Interviewer: A glycine, with no side chain to cover its backbone, lies in the largely helical site on our target, a DUF86 domain-containing protein from Pseudomonadota. The binder is a 73-residue minibinder.

The target sequence is: MRSDRLYLADILDAITLIEHWLSASDEDRFLGNELLQSAVLQKLATIGEAAARLSEETKRASQDVPWKEIIGFRNTAVHAYFSVDWRIVFVTAKDDLPALRFAVKRLLG

The starting design is: MTAEEYVEKARREIERIIELHGKVILKIIREGREDGASPEEIAEEVENTLAFAKKSIRHALGWLDKALEALAQ

Predicted starting complex, target first:
């Protein structure tokens, strides 16, 4: 199904934006910037939503990606927005997105 | 931070993670049943949420490693 390619492109675009926004930010700057926090959270949730729509075949083709964790972040962001730990949001973006970008680029070919 | 402060930070973070994700999981179950989702669909969403909660706990346990480092100095 070609819709997987659209979802993968959406994921890549969101990663690109987050990495751009955070390129000049350390954790302290992120924790003190509500606009940046909201933007990053929203894009991480978008990544999780797109990942949830990927076929099982596509997800199996990158077993090194923790798809369930990525999808689960979206559930936390949607259901508990006002209780989100912004440090964990920052760490998720910084630690997980580079590997996800590599895997998504590989899947897109 | 002292070792004791790192231990307390880990404890508080883990308690908050459990409380938060417990509420999210219960909400997923309730809303899924109200919406007519199959038990399998509900379980998948719970499993995804649990996977993220476990990741968050693993990260919080890193503060205990910092406590050990503080004691070694």
């Amino acid at each position: 199904m070609r819709s997987d390619r659209l979802y993968l492109a959406d994921i890549l675009d969101a990663i690109t934006l987050i990495e751009h926004w955070l390129s000049a930010s350390d954790e302290d700057r992120f924790l003190g910037n509500e606009l940046l926090q909201s933007a990053v959270l929203q894009k991480l949730a978008t990544i999780g939503e797109a990942a949830a729509r990927l076929s099982e075949e596509t997800k199996r083709a990158s077993q090194d990606v923790p798809w369930k964790e990525i999808i689960g972040f979206r559930n936390t962001a949607v259901h508990a927005y006002f209780s989100v730990d912004w440090r964990i949001v920052f760490v998720t973006a910084k630690d997980d997105l580079p590997a996800l970008r590599f895997a998504v680029k590989r899947l897109l070919g | 931070m002292t070792a004791e402060e790192y231990v307390e930070k880990a404890r508080r973070e883990i308690e908050r993670i459990i409380e938060l994700h417990g509420k999210v999981i219960l909400k997923i179950i309730r809303e899924g049943r109200e919406d007519g989702a199959s038990p399998e669909e509900i379980a998948e969403e719970v499993e995804n949420t649990l996977a993220f909660a476990k990741k968050s706990i693993r990260h919080a346990l890193g503060w205990l490693d910092k406590a050990l480092e503080a004691l070694a100095q």

How do the two meet?

Designer: That glycine is target Gly72, and Phe52 on the binder's second helix lies against it. The binder's first helix runs past target Thr76, His79 and Ala80. All the structures and binding effects here come from computation, not measurement. Each round is compared with the reference, the best design so far.

Interviewer: What does Leu20Phe do in the first helix?

Designer: It is predicted to diminish binding. Binder Leu20 rests against Ala80 in a target loop, while the phenylalanine variant cannot be placed reliably. The rigid ring may fit that spot less well than leucine, though there are no new contacts to confirm it.

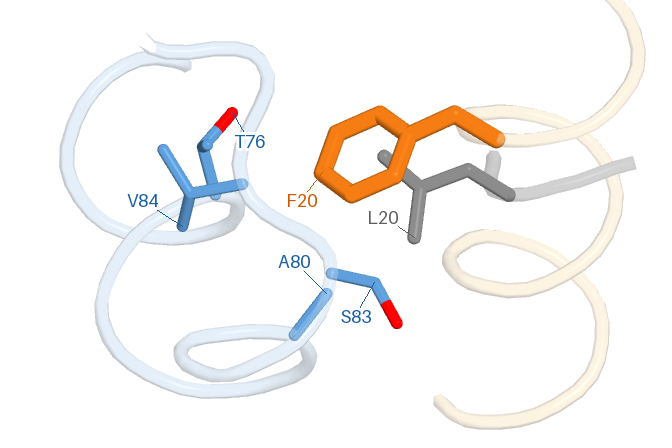
Leu20Phe is shown near target Thr76, Ala80, Ser83 and Val84, with the old side chain gray, the new one orange and target residues blue. In every panel, a dashed line is a polar contact in that particular model; some don't hold up in repeat predictions, and the text doesn't count them.

Interviewer: And Asp35Asn, further along that helix?

Designer: Predicted binding is about the same. Neither side chain keeps a steady contact with the target, which probably explains why removing the charge matters so little. The starting design remains the reference.

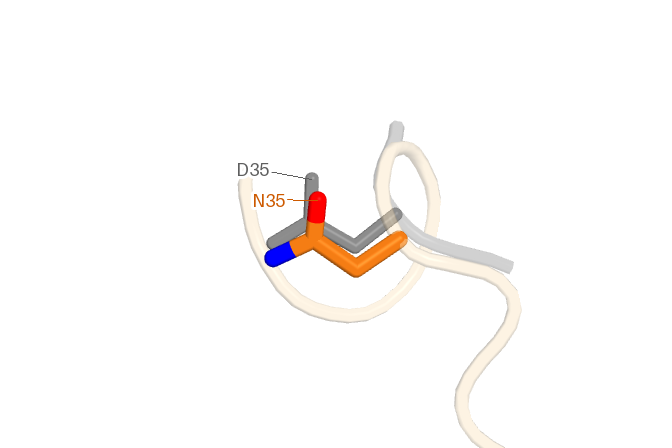
Asp35Asn is shown with no target residue close enough to draw.

Interviewer: How does Ser56Asp fare in the second helix?

Designer: The modelled interaction gets much weaker. Binder Ser56 only grazes target Ile88, and with aspartate the complex has no dependable arrangement. A likely reason is the cost of stripping water from a charged group beside a hydrophobic side chain.

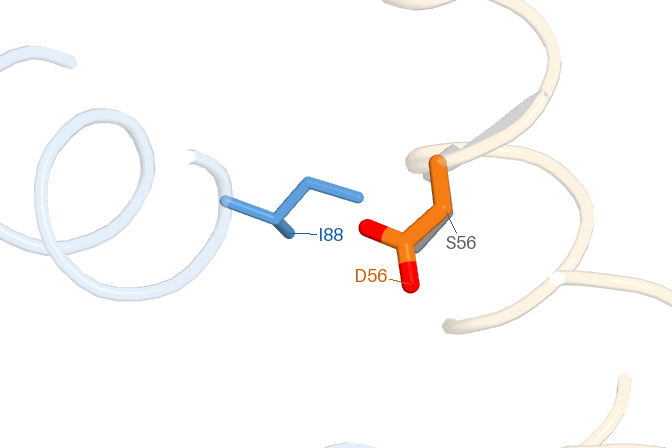
Ser56Asp is laid onto the reference pose beside target Ile88.

Interviewer: What about Asn48Glu, also in the second helix?

Designer: That variant is predicted to bind worse. Like the asparagine, Glu48 sits against target Ile71, and it adds a hydrogen bond to target Asn75. Binder Glu45 also gains contacts with target Asn75 and His79, but binder Leu20 loses its packing against target Ala80. That loss may outweigh the gains, though the contacts do not settle it.

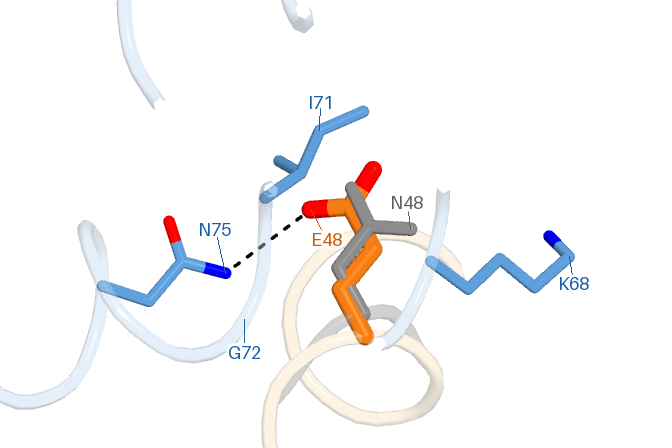
Asn48Glu is shown with target Lys68, Ile71, Gly72 and Asn75.

Interviewer: And Asn48Trp at the same position?

Designer: It is expected to diminish binding too. Where asparagine lies against target Ile71, tryptophan leaves the binder's placement uncertain. Both replacements are larger than asparagine, so I infer that this spot suits a compact side chain.

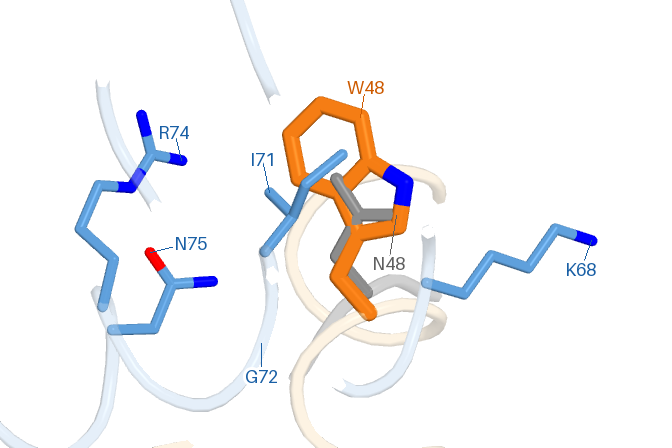
Asn48Trp is shown with target Lys68, Ile71, Gly72, Arg74 and Asn75.

Interviewer: What happens with Glu45Asn, about a helical turn earlier?

Designer: The modelled interaction gets stronger, and this becomes the reference. Both side chains give the same hydrogen bonding with target Asn75, including a backbone bond, so the contacts do not explain the gain. Perhaps a shorter, neutral amide makes those bonds at a lower cost in flexibility and lost water.

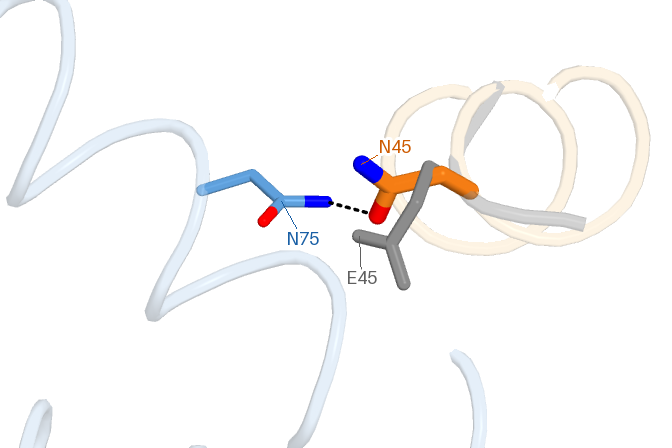
Glu45Asn is shown beside target Asn75.

Interviewer: How about Phe52Lys, midway along the second helix?

Designer: It is predicted to bind far worse. The binder's ring covers target Gly72, Phe73, Thr76 and Ile88, and the lysine variant has no trustworthy bound structure. Glycine leaves room for a flat ring to approach the target helix, and a flexible, charged chain is probably a poor substitute on this mostly nonpolar patch.

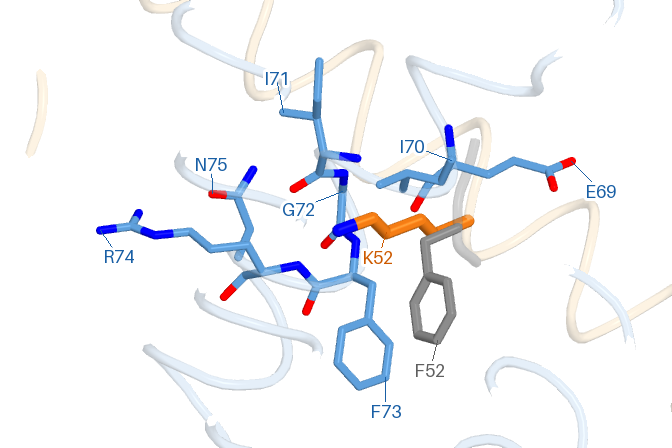
Phe52Lys is laid onto the reference pose beside the target stretch from Glu69 to Asn75.

Interviewer: What does Asn45Lys do?

Designer: It is predicted to diminish binding sharply. Lys45 keeps the backbone hydrogen bond with target Asn75 but drops the other hydrogen bonding there, and binder Ile28 loses its packing against that same residue. With asparagine ahead of both glutamate and lysine, the position seems to prefer a short, neutral polar group.

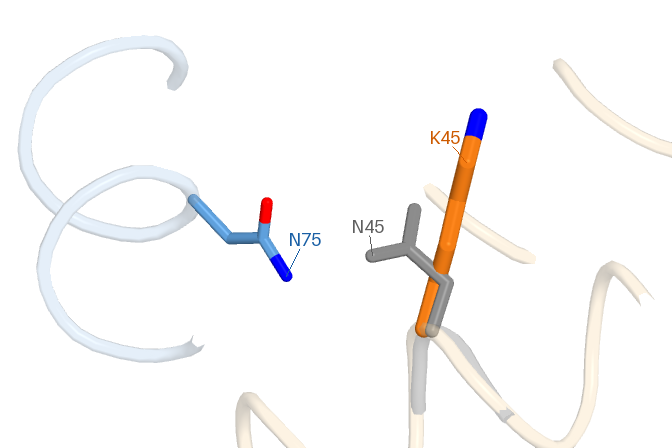
Asn45Lys is shown beside target Asn75.

Interviewer: And Lys55Asp, in the second helix?

Designer: The modelled interaction becomes far weaker. Binder Lys55 lies along target Glu69 and Thr92 and forms a salt bridge with target Asp96. No reliable pose emerges for the variant, but aspartate would bring a negative charge toward those acidic residues, plausibly turning attraction into repulsion.

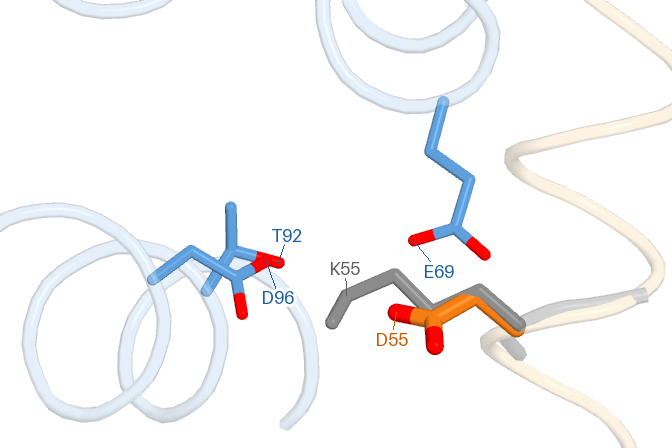
Lys55Asp is laid onto the reference pose near target Glu69, Thr92 and Asp96.

Interviewer: What comes of Ser56Met?

Designer: Predicted binding hardly changes, so the mutation is not kept. Methionine packs against target Ile88, which serine merely brushes. The position apparently tolerates a nonpolar chain much better than aspartate, but added contact does not automatically bring a gain.

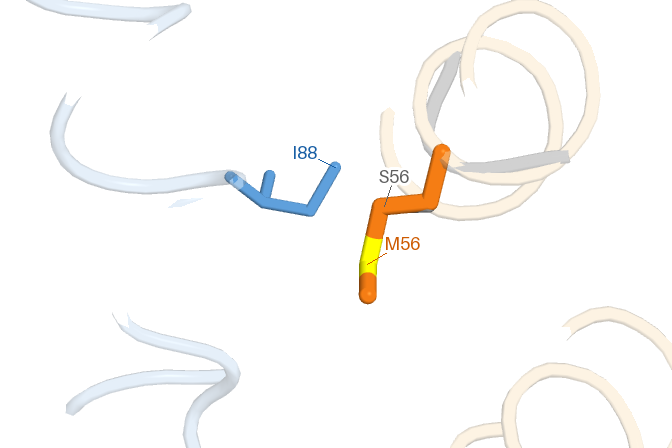
Ser56Met is shown beside target Ile88.

Interviewer: How does Phe52Tyr compare with the reference?

Designer: It is predicted to bind worse. Tyrosine still covers target Gly72, Phe73 and Thr76, but the contact with target Ile88 goes. Its hydroxyl may shift the ring or be awkward to bury. The penalty is smaller than with lysine, consistent with the ring itself being useful.

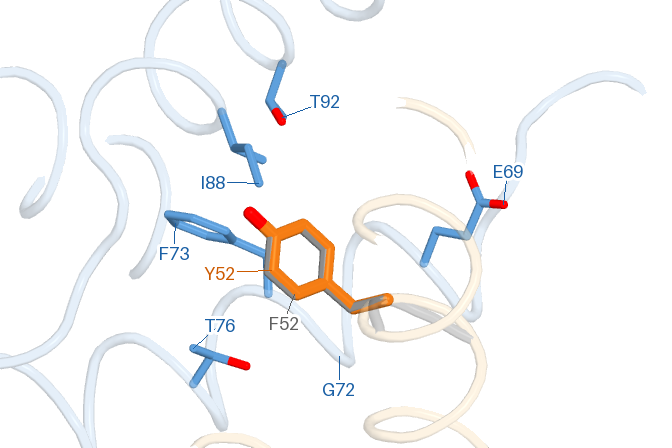
Phe52Tyr is shown with target Glu69, Gly72, Phe73, Thr76, Ile88 and Thr92.

Interviewer: Back in the first helix, what about Lys27Tyr?

Designer: The computed interaction gets much weaker. Binder Lys27 leans on target His79, whereas the tyrosine variant cannot be positioned with confidence. A flexible chain may fit beside that histidine where a bulky ring cannot, but that is a guess.

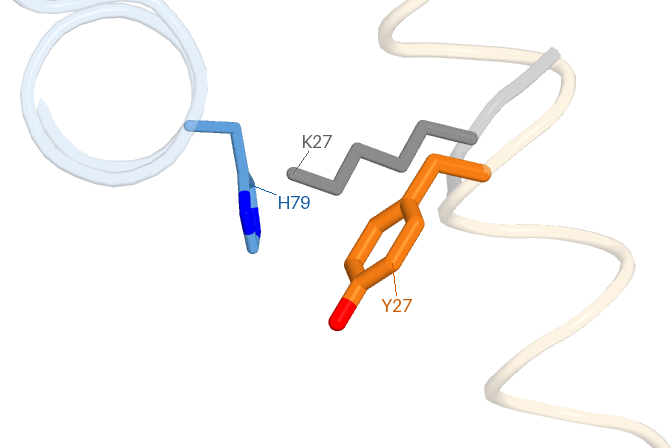
Lys27Tyr is shown beside target His79.

Interviewer: What does Ala60Lys do in the second helix?

Designer: It is predicted to boost binding greatly, making Glu45Asn+Ala60Lys the reference. Alanine has no lasting target contact, while Lys60 forms a salt bridge with Asp85 in a target loop and packs against target Ile88. Binder Glu47 and His59 lose packing against target Lys68 and Ile88, respectively. Lysine seems to more than repay that by offering both a hydrocarbon stem and a charged tip.

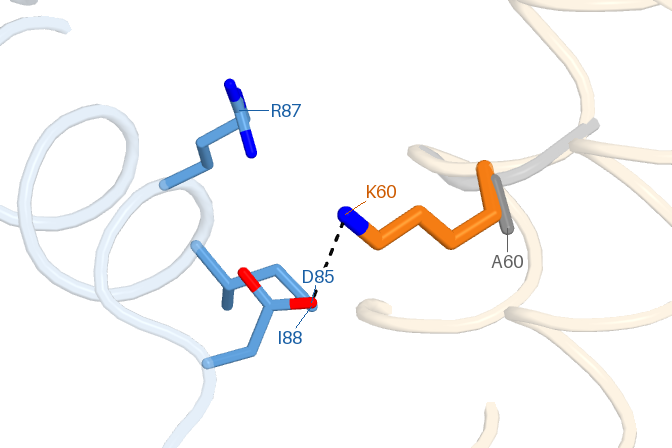
Ala60Lys is shown with target Asp85, Arg87 and Ile88.

Interviewer: And Lys60Phe from there?

Designer: That design is predicted to bind far worse. Phenylalanine keeps the packing against target Ile88 but cannot pair with target Asp85. Binder Arg16 picks up a salt bridge to Asp85, and binder Asn45 and Glu47 gain contacts with target Asn75 and Lys68, yet these do not compensate. I infer that the charge is valuable specifically at position 60.

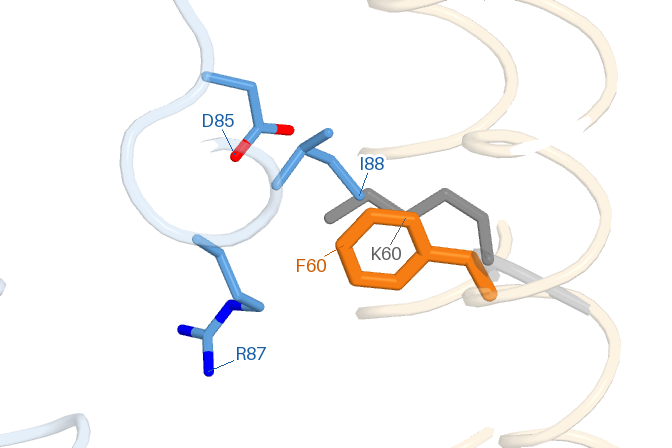
Lys60Phe is shown with target Asp85, Arg87 and Ile88.

Interviewer: What about Glu69Arg, near the end of the binder's second helix?

Designer: The modelled interaction gets stronger, and the mutation joins the reference. Neither residue holds a steady contact with the target. Elsewhere, binder Ile28 gains packing and binder Glu31 a hydrogen bond with target His79, while binder Asn48 gains packing against target Lys68. The effect looks indirect, perhaps through overall charge or helix stability, and the contacts do not reveal its cause.

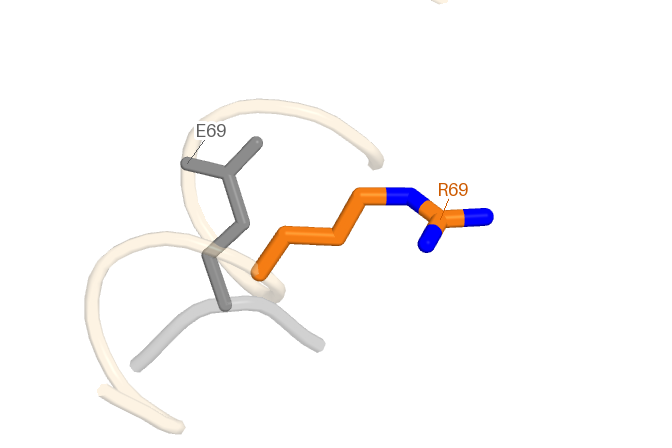
The binder's Glu69Arg is shown with no target residue close enough to draw.

Interviewer: How does Asn48Glu behave on this reference?

Designer: Here it is predicted to diminish binding severely. Glu48 retains asparagine's packing against target Lys68 and Ile71, but binder Ile28 and Glu31 lose their contacts with target His79. In both rounds with this mutation the first helix gives up some contact, suggesting that the longer, charged chain alters how the whole binder sits.

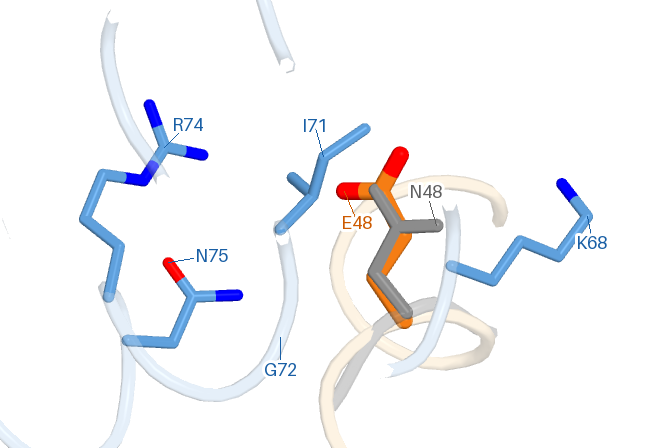
Asn48Glu is shown with target Lys68, Ile71, Gly72, Arg74 and Asn75.

Interviewer: What happens with Lys60Ser?

Designer: The modelled interaction gets far weaker. Serine loses the salt bridge with target Asp85 and scarcely reaches target Ile88. The contacts that arrive with Glu69Arg also disappear, and binder Glu13 pairs with target Arg87 while coming close to the like charge of target Asp85. Alanine, phenylalanine and serine all trail lysine, which points to a need for both reach and positive charge.

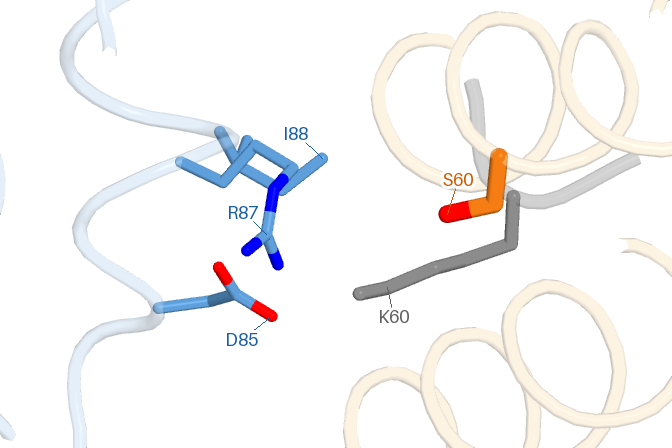
Lys60Ser is shown with target Asp85, Arg87 and Ile88.

Interviewer: And Lys55Asn?

Designer: It is predicted to bind worse, so the reference stands. Asparagine still touches target Glu69, but the salt bridge with target Asp96 is gone. Removing the positive charge costs less than reversing it with aspartate, as expected if charge pairing matters here, although the two rounds use different references.

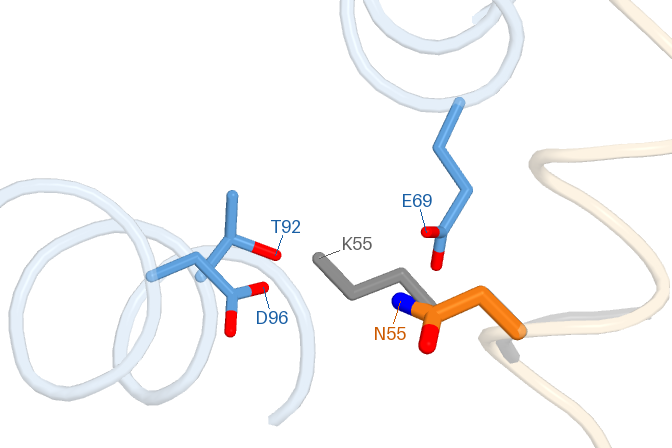
Lys55Asn is shown with target Glu69, Thr92 and Asp96.

Interviewer: Which design comes out best overall?

Designer: Glu45Asn+Ala60Lys+Glu69Arg, which is predicted to bind far better than the starting design and has a confidently modelled interface.

Its sequence is: MTAEEYVEKARREIERIIELHGKVILKIIREGREDGASPEEIAENVENTLAFAKKSIRHKLGWLDKALRALAQ

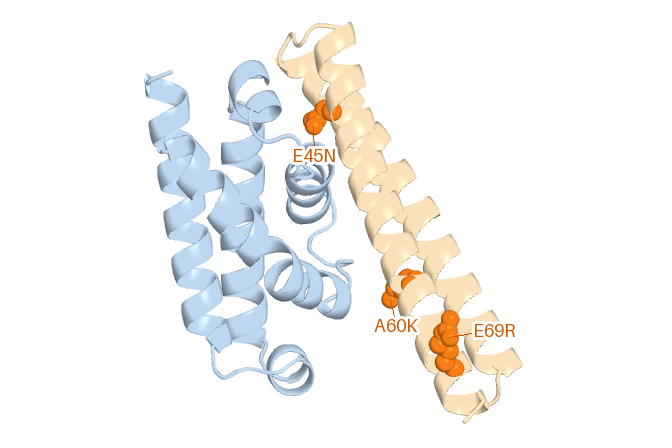
The whole final complex is shown with the target pale blue, the binder pale orange and the side chains of Glu45Asn+Ala60Lys+Glu69Arg as orange spheres.

Interviewer: So what does this target want from a binder?

Designer: The predictions favor a nonpolar ring at the centre, with long, positive side chains reaching the target's acidic residues. Binder Phe52 covers the patch around target Gly72, binder Lys55 pairs with target Asp96, and binder Lys60 pairs with target Asp85 while lying against target Ile88. Near target Asn75 and Ile71, they favor compact, neutral asparagines at binder positions 45 and 48.

On the first helix, they favor keeping Leu20 against target Ala80 and Lys27 against target His79. Binder Arg69 appears to help from outside the interface. Other modelled contacts, such as binder His21 with target Thr76 and binder Arg58 with target Glu69, are not probed by any mutation, so their worth is unknown.

The predictions argue against aspartate at binder positions 55 and 56, glutamate at 48, lysine at 45 or 52, and the aromatic replacements at 20, 27 and 48. They also disfavor adding a hydroxyl to the ring at 52 and giving up the positive charge at 55 or 60, even when some packing survives.